The target was a DUF5348 domain-containing protein from a bacterium of the family Alicyclobacillaceae, and the sequence used may represent a single domain of it.

Target sequence: MRTGNLRYDVQTSHWVFENQKEGCHSGEALEFKIGNRYVYGRLEFKTDWYVIFSDARFFLMPEWVYPVRIV

Its binding site combined strand residues F32, K33, I34, V51, F53, F58, F59, V65, Y66 and P67 with loop residues G35, N36, M61, E63 and W64. This surface was largely aromatic and aliphatic, with a few polar and charged groups.

The binder was a nanobody (VHH), numbered here sequentially along its chain rather than by an antibody scheme.

Starting sequence: QVQLQESGGGLVQAGGSLRLSCAASGRTDSISIVGWFRQAPGKEREFVAAISLIFGITKYVDSVKGRFTISRDNSKNTVYLEMNSLKPEDTAVYYCGAATDINARPSNPDSYDYWGQGTQVTVSS

Modelled complex:
């Protein structure tokens, strides 16, 4: 259980948790902080990156930094 | 339609503080992102800060990080820009903008669908 920031790395075209060298993979799951809650989301790459929550999906926009939690 | 009204501008000495408000009315449930921009005379409108109303995340231009804070009050459909440690370089007309597209680029003024009339902030040395 680790909290941190998910940032887009333009050099590798991957989303990177904190200072980790390897970016996240398509299909990888983590929890996104939305308000005061962490919500389970699965990363997917299909032309662009997006996150899938239960019944909704959102493109991950490179200009944002997303607070997340990894189990 | 969405209407935006800025308030809270004024004249302040360098080092001082101001709190700007951006009140939204109309179809406010359609707004995904609120951004603050500023425009000095003879310059283009410059990104200052933005908040996603969906994710609650924020973004700032480097020159204001640590000095400015964007926040929201959902019960009042209002977004705030708290400006501390103001410098003469912060002098500008400040505009709030609203984007309906959740995929809008927060730093790009062309991504915003609605704008307020602006509020003047003047920082004297």
């Amino acid at each position: 259980m680790r909290t941190g920031n998910l940032r887009y790395d333009v050099q590798t075209s991957h989303w990177v948790f904190e200072n980790q060298k390897e970016g996240c993979h398509s299909g990888e799951a983590l929890e996104f902080k939305i308000g005061n809650r962490y919500v389970y989301g699965r990363l997917e790459f299909k032309t662009d990156w997006y996150v899938i929550f239960s019944d909704a999906r959102f493109f991950l926009m490179p200009e944002w930094v997303y607070p997340v939690r990894i189990v | 339609q969405v209407q935006l009204q800025e308030s809270g501008g004024g004249l302040v000495q360098a080092g001082g503080s101001l709190r700007l408000s951006c009140a939204a009315s109309g179809r406010t449930d359609s707004i995904s992102i609120v951004g603050w921009f500023r425009q000095a005379p003879g310059k283009e409108r410059e990104f200052v800060a933005a908040i996603s109303l969906i994710f609650g995340i924020t973004k700032y231009v480097d020159s204001v990080k640590g000095r400015f804070t964007i926040s929201r009050d959902n019960s009042k459909n209002t977004v705030y820009l708290e400006m501390n440690s103001l410098k003469p370089e912060d002098t500008a007309v400040y505009y709030c903008g609203a984007a309906t597209d959740i995929n809008a680029r927060p730093s790009n003024p062309d991504s915003y669908d609605y704008w307020g009339q602006g509020t003047q902030v003047t920082v004297s040395s």

In the starting model, the binder's CDR2 lay against target I34, F53, F58, E63, W64, Y66 and P67. CDR3 met target F58, F59, M61, E63 and W64, while CDR1 also touched W64. Each variant carried one mutation in the binder and was compared with the template, the best design up to that point. All structures were computed, and every effect came from comparing the scores of predicted interfaces, with nothing measured.

## Variant 1: S52G

The CDR2 mutation S52G was predicted to be severely damaging. Binder S52 had rested against target W64, whereas the glycine variant could not be confidently placed on the target. Glycine lacks a side chain and frees the backbone, so it may have both removed support for the indole ring and loosened the loop.

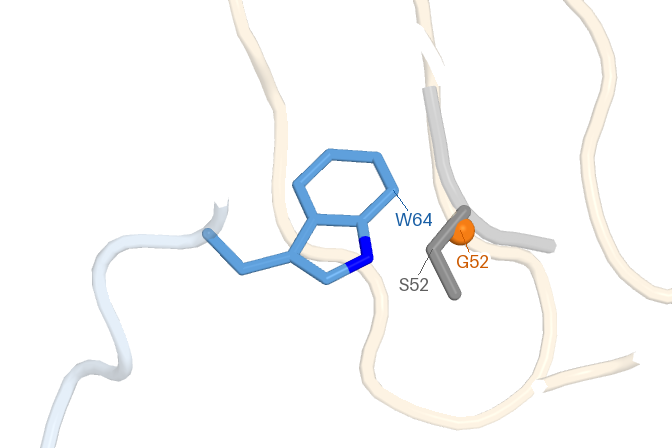
S52G is shown beside target W64, with the old side chain in gray, the new one in orange and target residues in blue. In every panel, a dashed line is a polar contact in that particular model; only those that persist from model to model count as bonds in the text.

## Variant 2: S107T

S107T, in CDR3, was expected to hurt. The serine had hydrogen-bonded to target E63, in part through the backbone. Threonine kept a hydrogen bond and pressed against the glutamate, but the backbone bond disappeared, as did the contact between binder N103 and target M61. The added methyl group may have nudged the loop out of position.

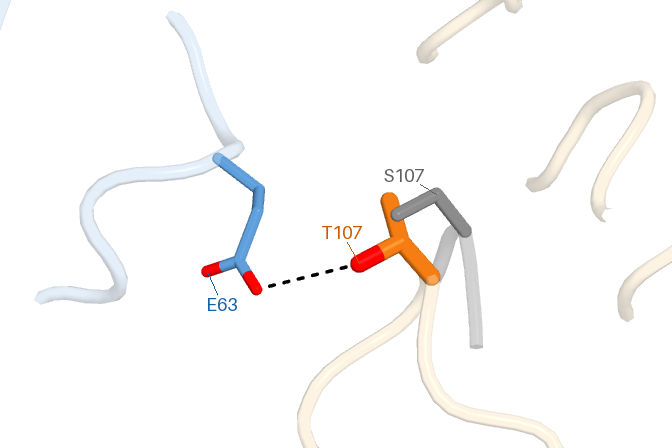
S107T is shown with target E63.

## Variant 3: I57L

With I57L in CDR2, predicted affinity fell sharply. Leucine touched the same target residues as isoleucine, W64, Y66 and P67, so the contacts did not explain the loss. The isomers branch at different carbons, and leucine's shape may have been harder to accommodate among these rings.

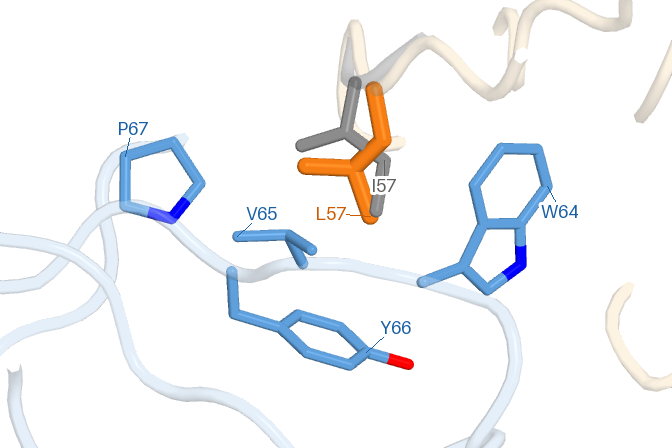
I57L is shown among target W64, V65, Y66 and P67.

## Variant 4: I57A

I57A, at the same position, was predicted to be advantageous and became the template. Alanine still met target W64 and Y66 but no longer reached P67. Elsewhere, binder A50 gained contact with target W64, binder F55 reached target V51, and binder T58 formed a main-chain hydrogen bond with the backbone of target V65.

CDR3 gave some ground: binder N103 left target F59 and M61, and binder S107 lost its backbone bond to E63. The smaller side chain probably let CDR2 settle closer to the target strand, which outweighed these losses.

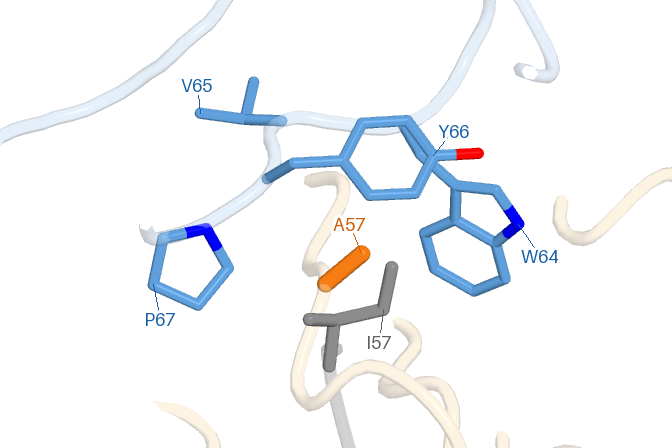
I57A is shown among target W64, V65, Y66 and P67.

## Variant 5: F55L

F55L, in CDR2, was far inferior by the score. The phenylalanine had nestled among target I34, V51, F53, F58 and Y66. Leucine retained the aromatic partners but lost I34 and V51, and a new contact between binder I54 and target F58 did not compensate. Hydrophobicity alone seemed insufficient where a broad ring could fill more of the patch.

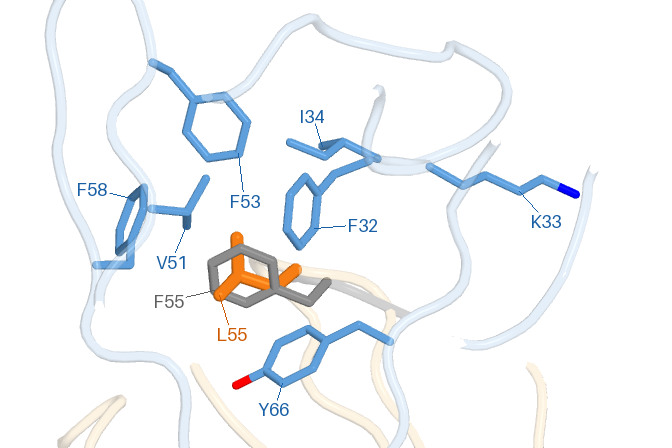
F55L is shown with target residues including I34, V51, F53, F58 and Y66.

## Variant 6: R105N

Predicted affinity fell with the CDR3 mutation R105N. Arginine had formed a salt bridge with target E63, which the shorter, neutral asparagine only grazed. Binder S107 also lost its hydrogen bond to E63, suggesting that the charge pair helped hold this part of the loop in place.

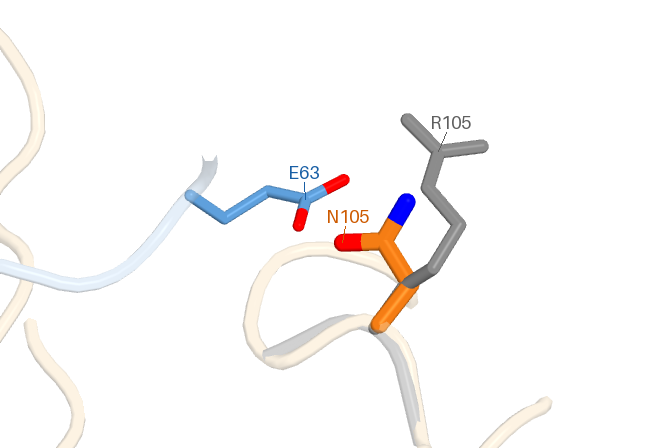
R105N is shown with target E63.

## Variant 7: A50W

A50W, in CDR2, was expected to hurt badly. The alanine methyl had lain against target W64, and with tryptophan there the prediction offered no reliable binding arrangement. Aromatic rings can stack favorably, but a second indole probably found no room in a space already occupied by the target's own.

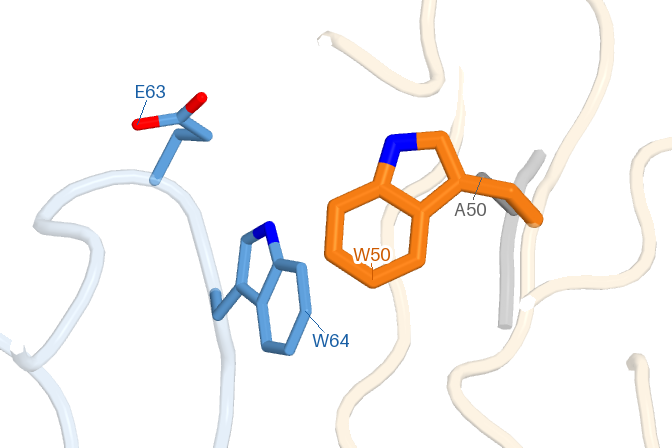
A50W is shown near target E63 and W64.

## Variant 8: S107T

S107T, now tested on the I57A template, was again inferior by the score. Here serine made a hydrogen bond to target E63, whereas threonine had no persistent contact with the target. Both residues carry a hydroxyl, yet the results in both backgrounds suggested that the unbranched one fitted better beside the glutamate.

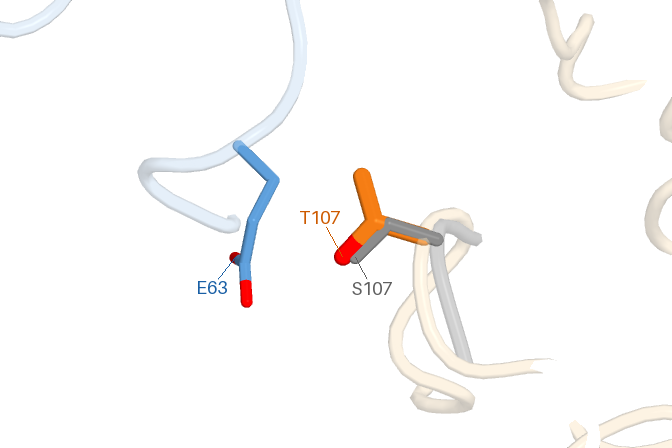
S107T on the I57A template is shown with target E63.

## Variant 9: T58I

The CDR2 mutation T58I was predicted to be highly damaging. The backbone hydrogen bond between binder position 58 and target V65 survived, leaving the result unexplained by the contacts. Threonine's hydroxyl may have supported the local structure or its hydration in a way that the larger, nonpolar isoleucine could not.

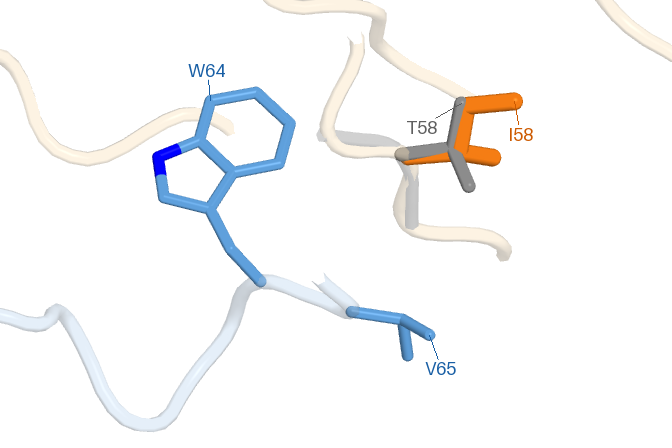
T58I is shown near target W64 and V65.

## Variant 10: I51P

I51P, also in CDR2, brought a steep fall in predicted affinity. Both residues made only glancing contact with target W64, so the cause probably lay within the binder. This isoleucine usually faces the nanobody core, and proline, with its restricted backbone and missing amide hydrogen, could have distorted the strand leading into the loop.

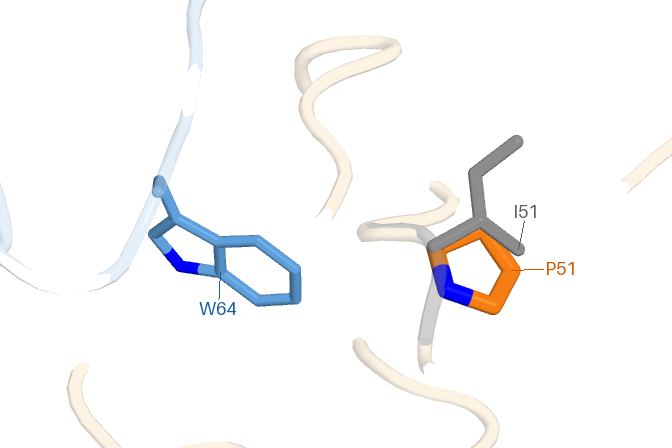
I51P is shown near target W64.

## Variant 11: I33T

In CDR1, I33T was predicted to be tolerated, with essentially no change, and the template was kept. Threonine leaned on target W64 as isoleucine had. Both are branched at the beta carbon, and that shared shape may have been enough for this contact.

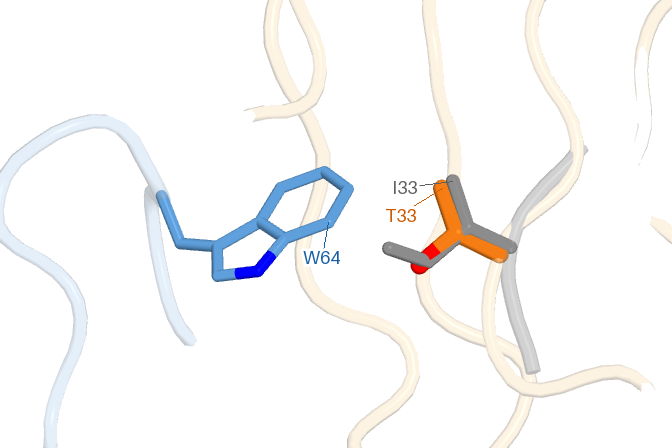
I33T is shown with target W64.

## Variant 12: F55E

F55E was expected to hurt severely. The ring that had contacted target I34, V51, F53, F58 and Y66 was gone, and the variant had no dependable docked position. Burying a carboxylate among nonpolar side chains would be costly. Together with F55L, this pointed to a need for a large hydrophobic group at this position.

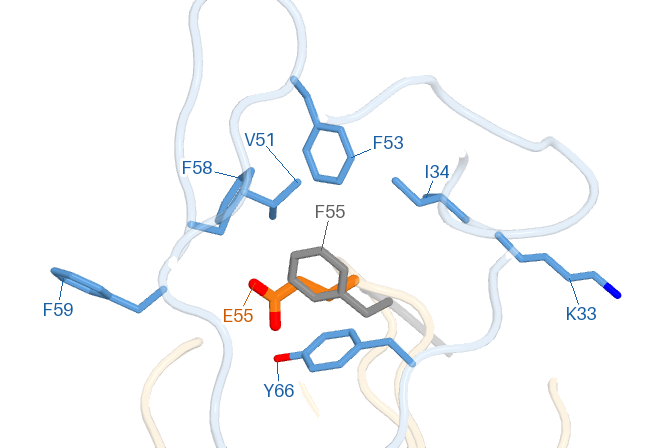
F55E is shown with target residues including I34, V51, F53, F58 and Y66.

## Variant 13: A50D

A50D was predicted to be damaging. Aspartate replaced alanine's nonpolar contact with a hydrogen bond to target W64. Binder F55 also reached target F32, and binder R105 and P106 met target M61. However, binder K59 lost contact with W64, and binder S107 lost its hydrogen bond to E63.

The new bond may not have repaid the cost of stripping water from a charge and displacing its neighbors. Both this variant and A50W were consistent with a tight space suited to a small, uncharged residue.

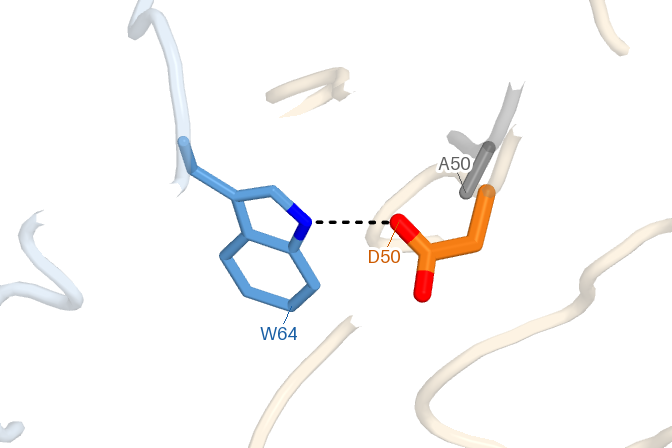
A50D is shown with target W64.

## Variant 14: A57V

By the score, A57V was much inferior to the template. Valine kept the contacts with target W64 and Y66, and binder N103 returned to target F59 and M61, but the backbone bond between binder T58 and target V65 was lost. This partly restored the pattern seen with isoleucine, supporting the inference that branched side chains at position 57 held CDR2 away from the target strand.

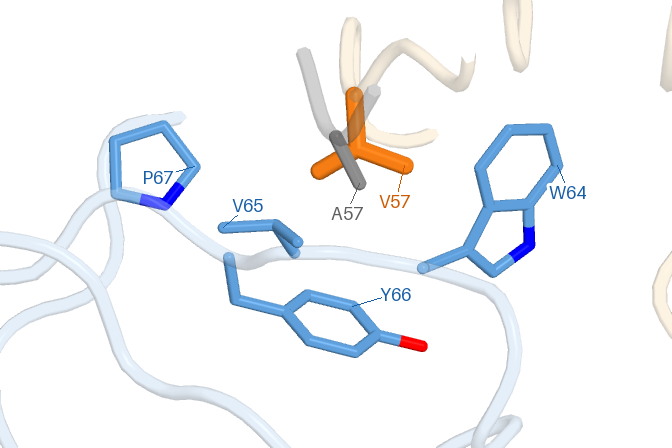
A57V is shown among target W64, V65, Y66 and P67.

## Variant 15: S52N

Predicted affinity rose with S52N, which joined I57A in the template. Asparagine lay against target W64 as serine had, and binder F55 extended its contacts to target F32. The larger side chain may have supported the indole or shaped CDR2 more favorably, in keeping with the poor result for glycine. The F32 contact was no guarantee of improvement, since A50D had gained it too.

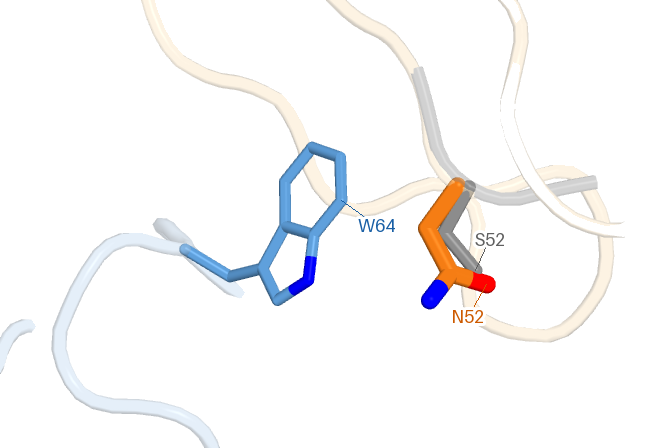
S52N is shown with target W64.

## Variant 16: D110R

The CDR3 charge reversal D110R was predicted to be tolerated, leaving the score about level and the template unchanged. Neither aspartate nor arginine made lasting contact with the target. The position probably lay too far from the interface for its charge to matter.

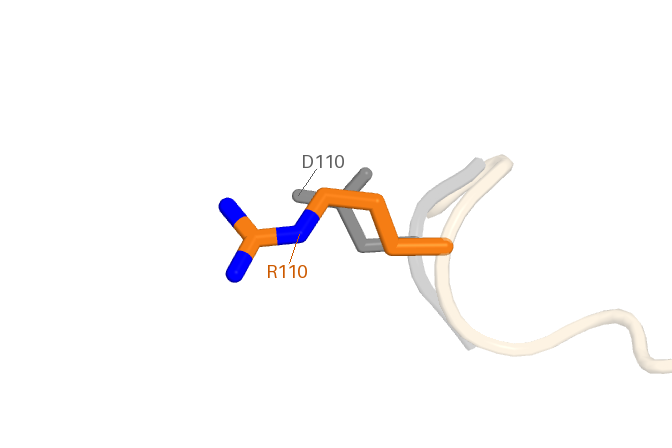
D110R is shown with no target residue close enough to be drawn.

## Variant 17: G56D

G56D, in CDR2, was expected to help and was carried forward. Glycine had merely brushed target P67, whereas aspartate lay against target K33 and formed a salt bridge with it. Unlike the acids tried at binder positions 50 and 55, this one gained an oppositely charged partner, which plausibly accounted for the benefit.

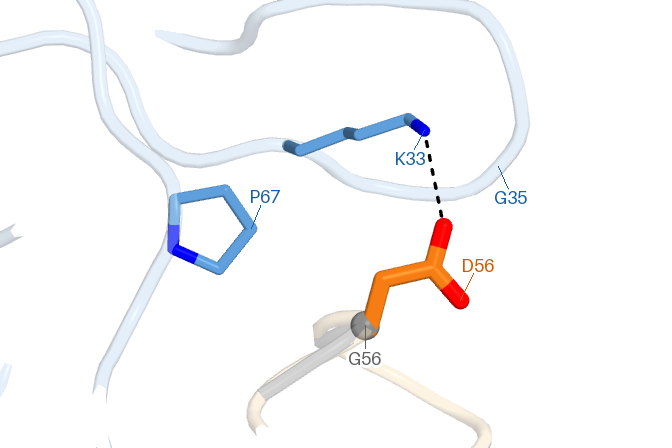
G56D is shown with target K33, G35 and P67.

## The resulting design

The best design overall was S52N/G56D/I57A, with all its mutations in CDR2. It was far superior to the starting nanobody by the score, and its interface was predicted with confidence.

Final sequence: QVQLQESGGGLVQAGGSLRLSCAASGRTDSISIVGWFRQAPGKEREFVAAINLIFDATKYVDSVKGRFTISRDNSKNTVYLEMNSLKPEDTAVYYCGAATDINARPSNPDSYDYWGQGTQVTVSS

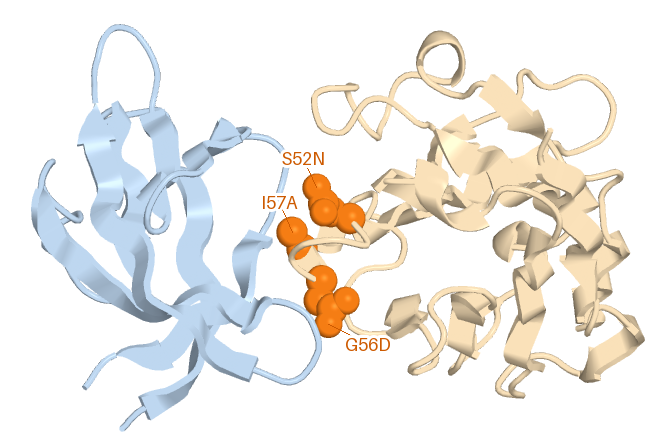
The final complex is shown with the target in pale blue, the binder in pale orange and the side chains that differ from the start as orange spheres.

## What the target favored

The predictions favored a large aromatic side chain at binder position 55, where phenylalanine contacted target F32, I34, V51, F53, F58 and Y66. Binder I102 also covered target F58, although it was never varied.

Around target W64, they favored a close fit, with alanine at binder positions 50 and 57 and asparagine at 52, while position 33 accepted either isoleucine or threonine. Keeping position 57 small went together with backbone pairing between binder T58 and target V65. Binder K59 and P106, both untested, completed the packing around W64 and E63.

Charges were favored where they had a complementary partner: binder D56 with target K33, and binder R105 with target E63, supported by a hydrogen bond from binder S107.

The changes to avoid, according to the predictions, were bulk or negative charge at binder position 50, glycine at 52, a smaller or acidic residue at 55, branched side chains at 57, loss of the arginine at 105 and threonine at 107. Binder I51 and T58 were also best retained, as their replacements were predicted to be costly even though their own target contacts stayed the same.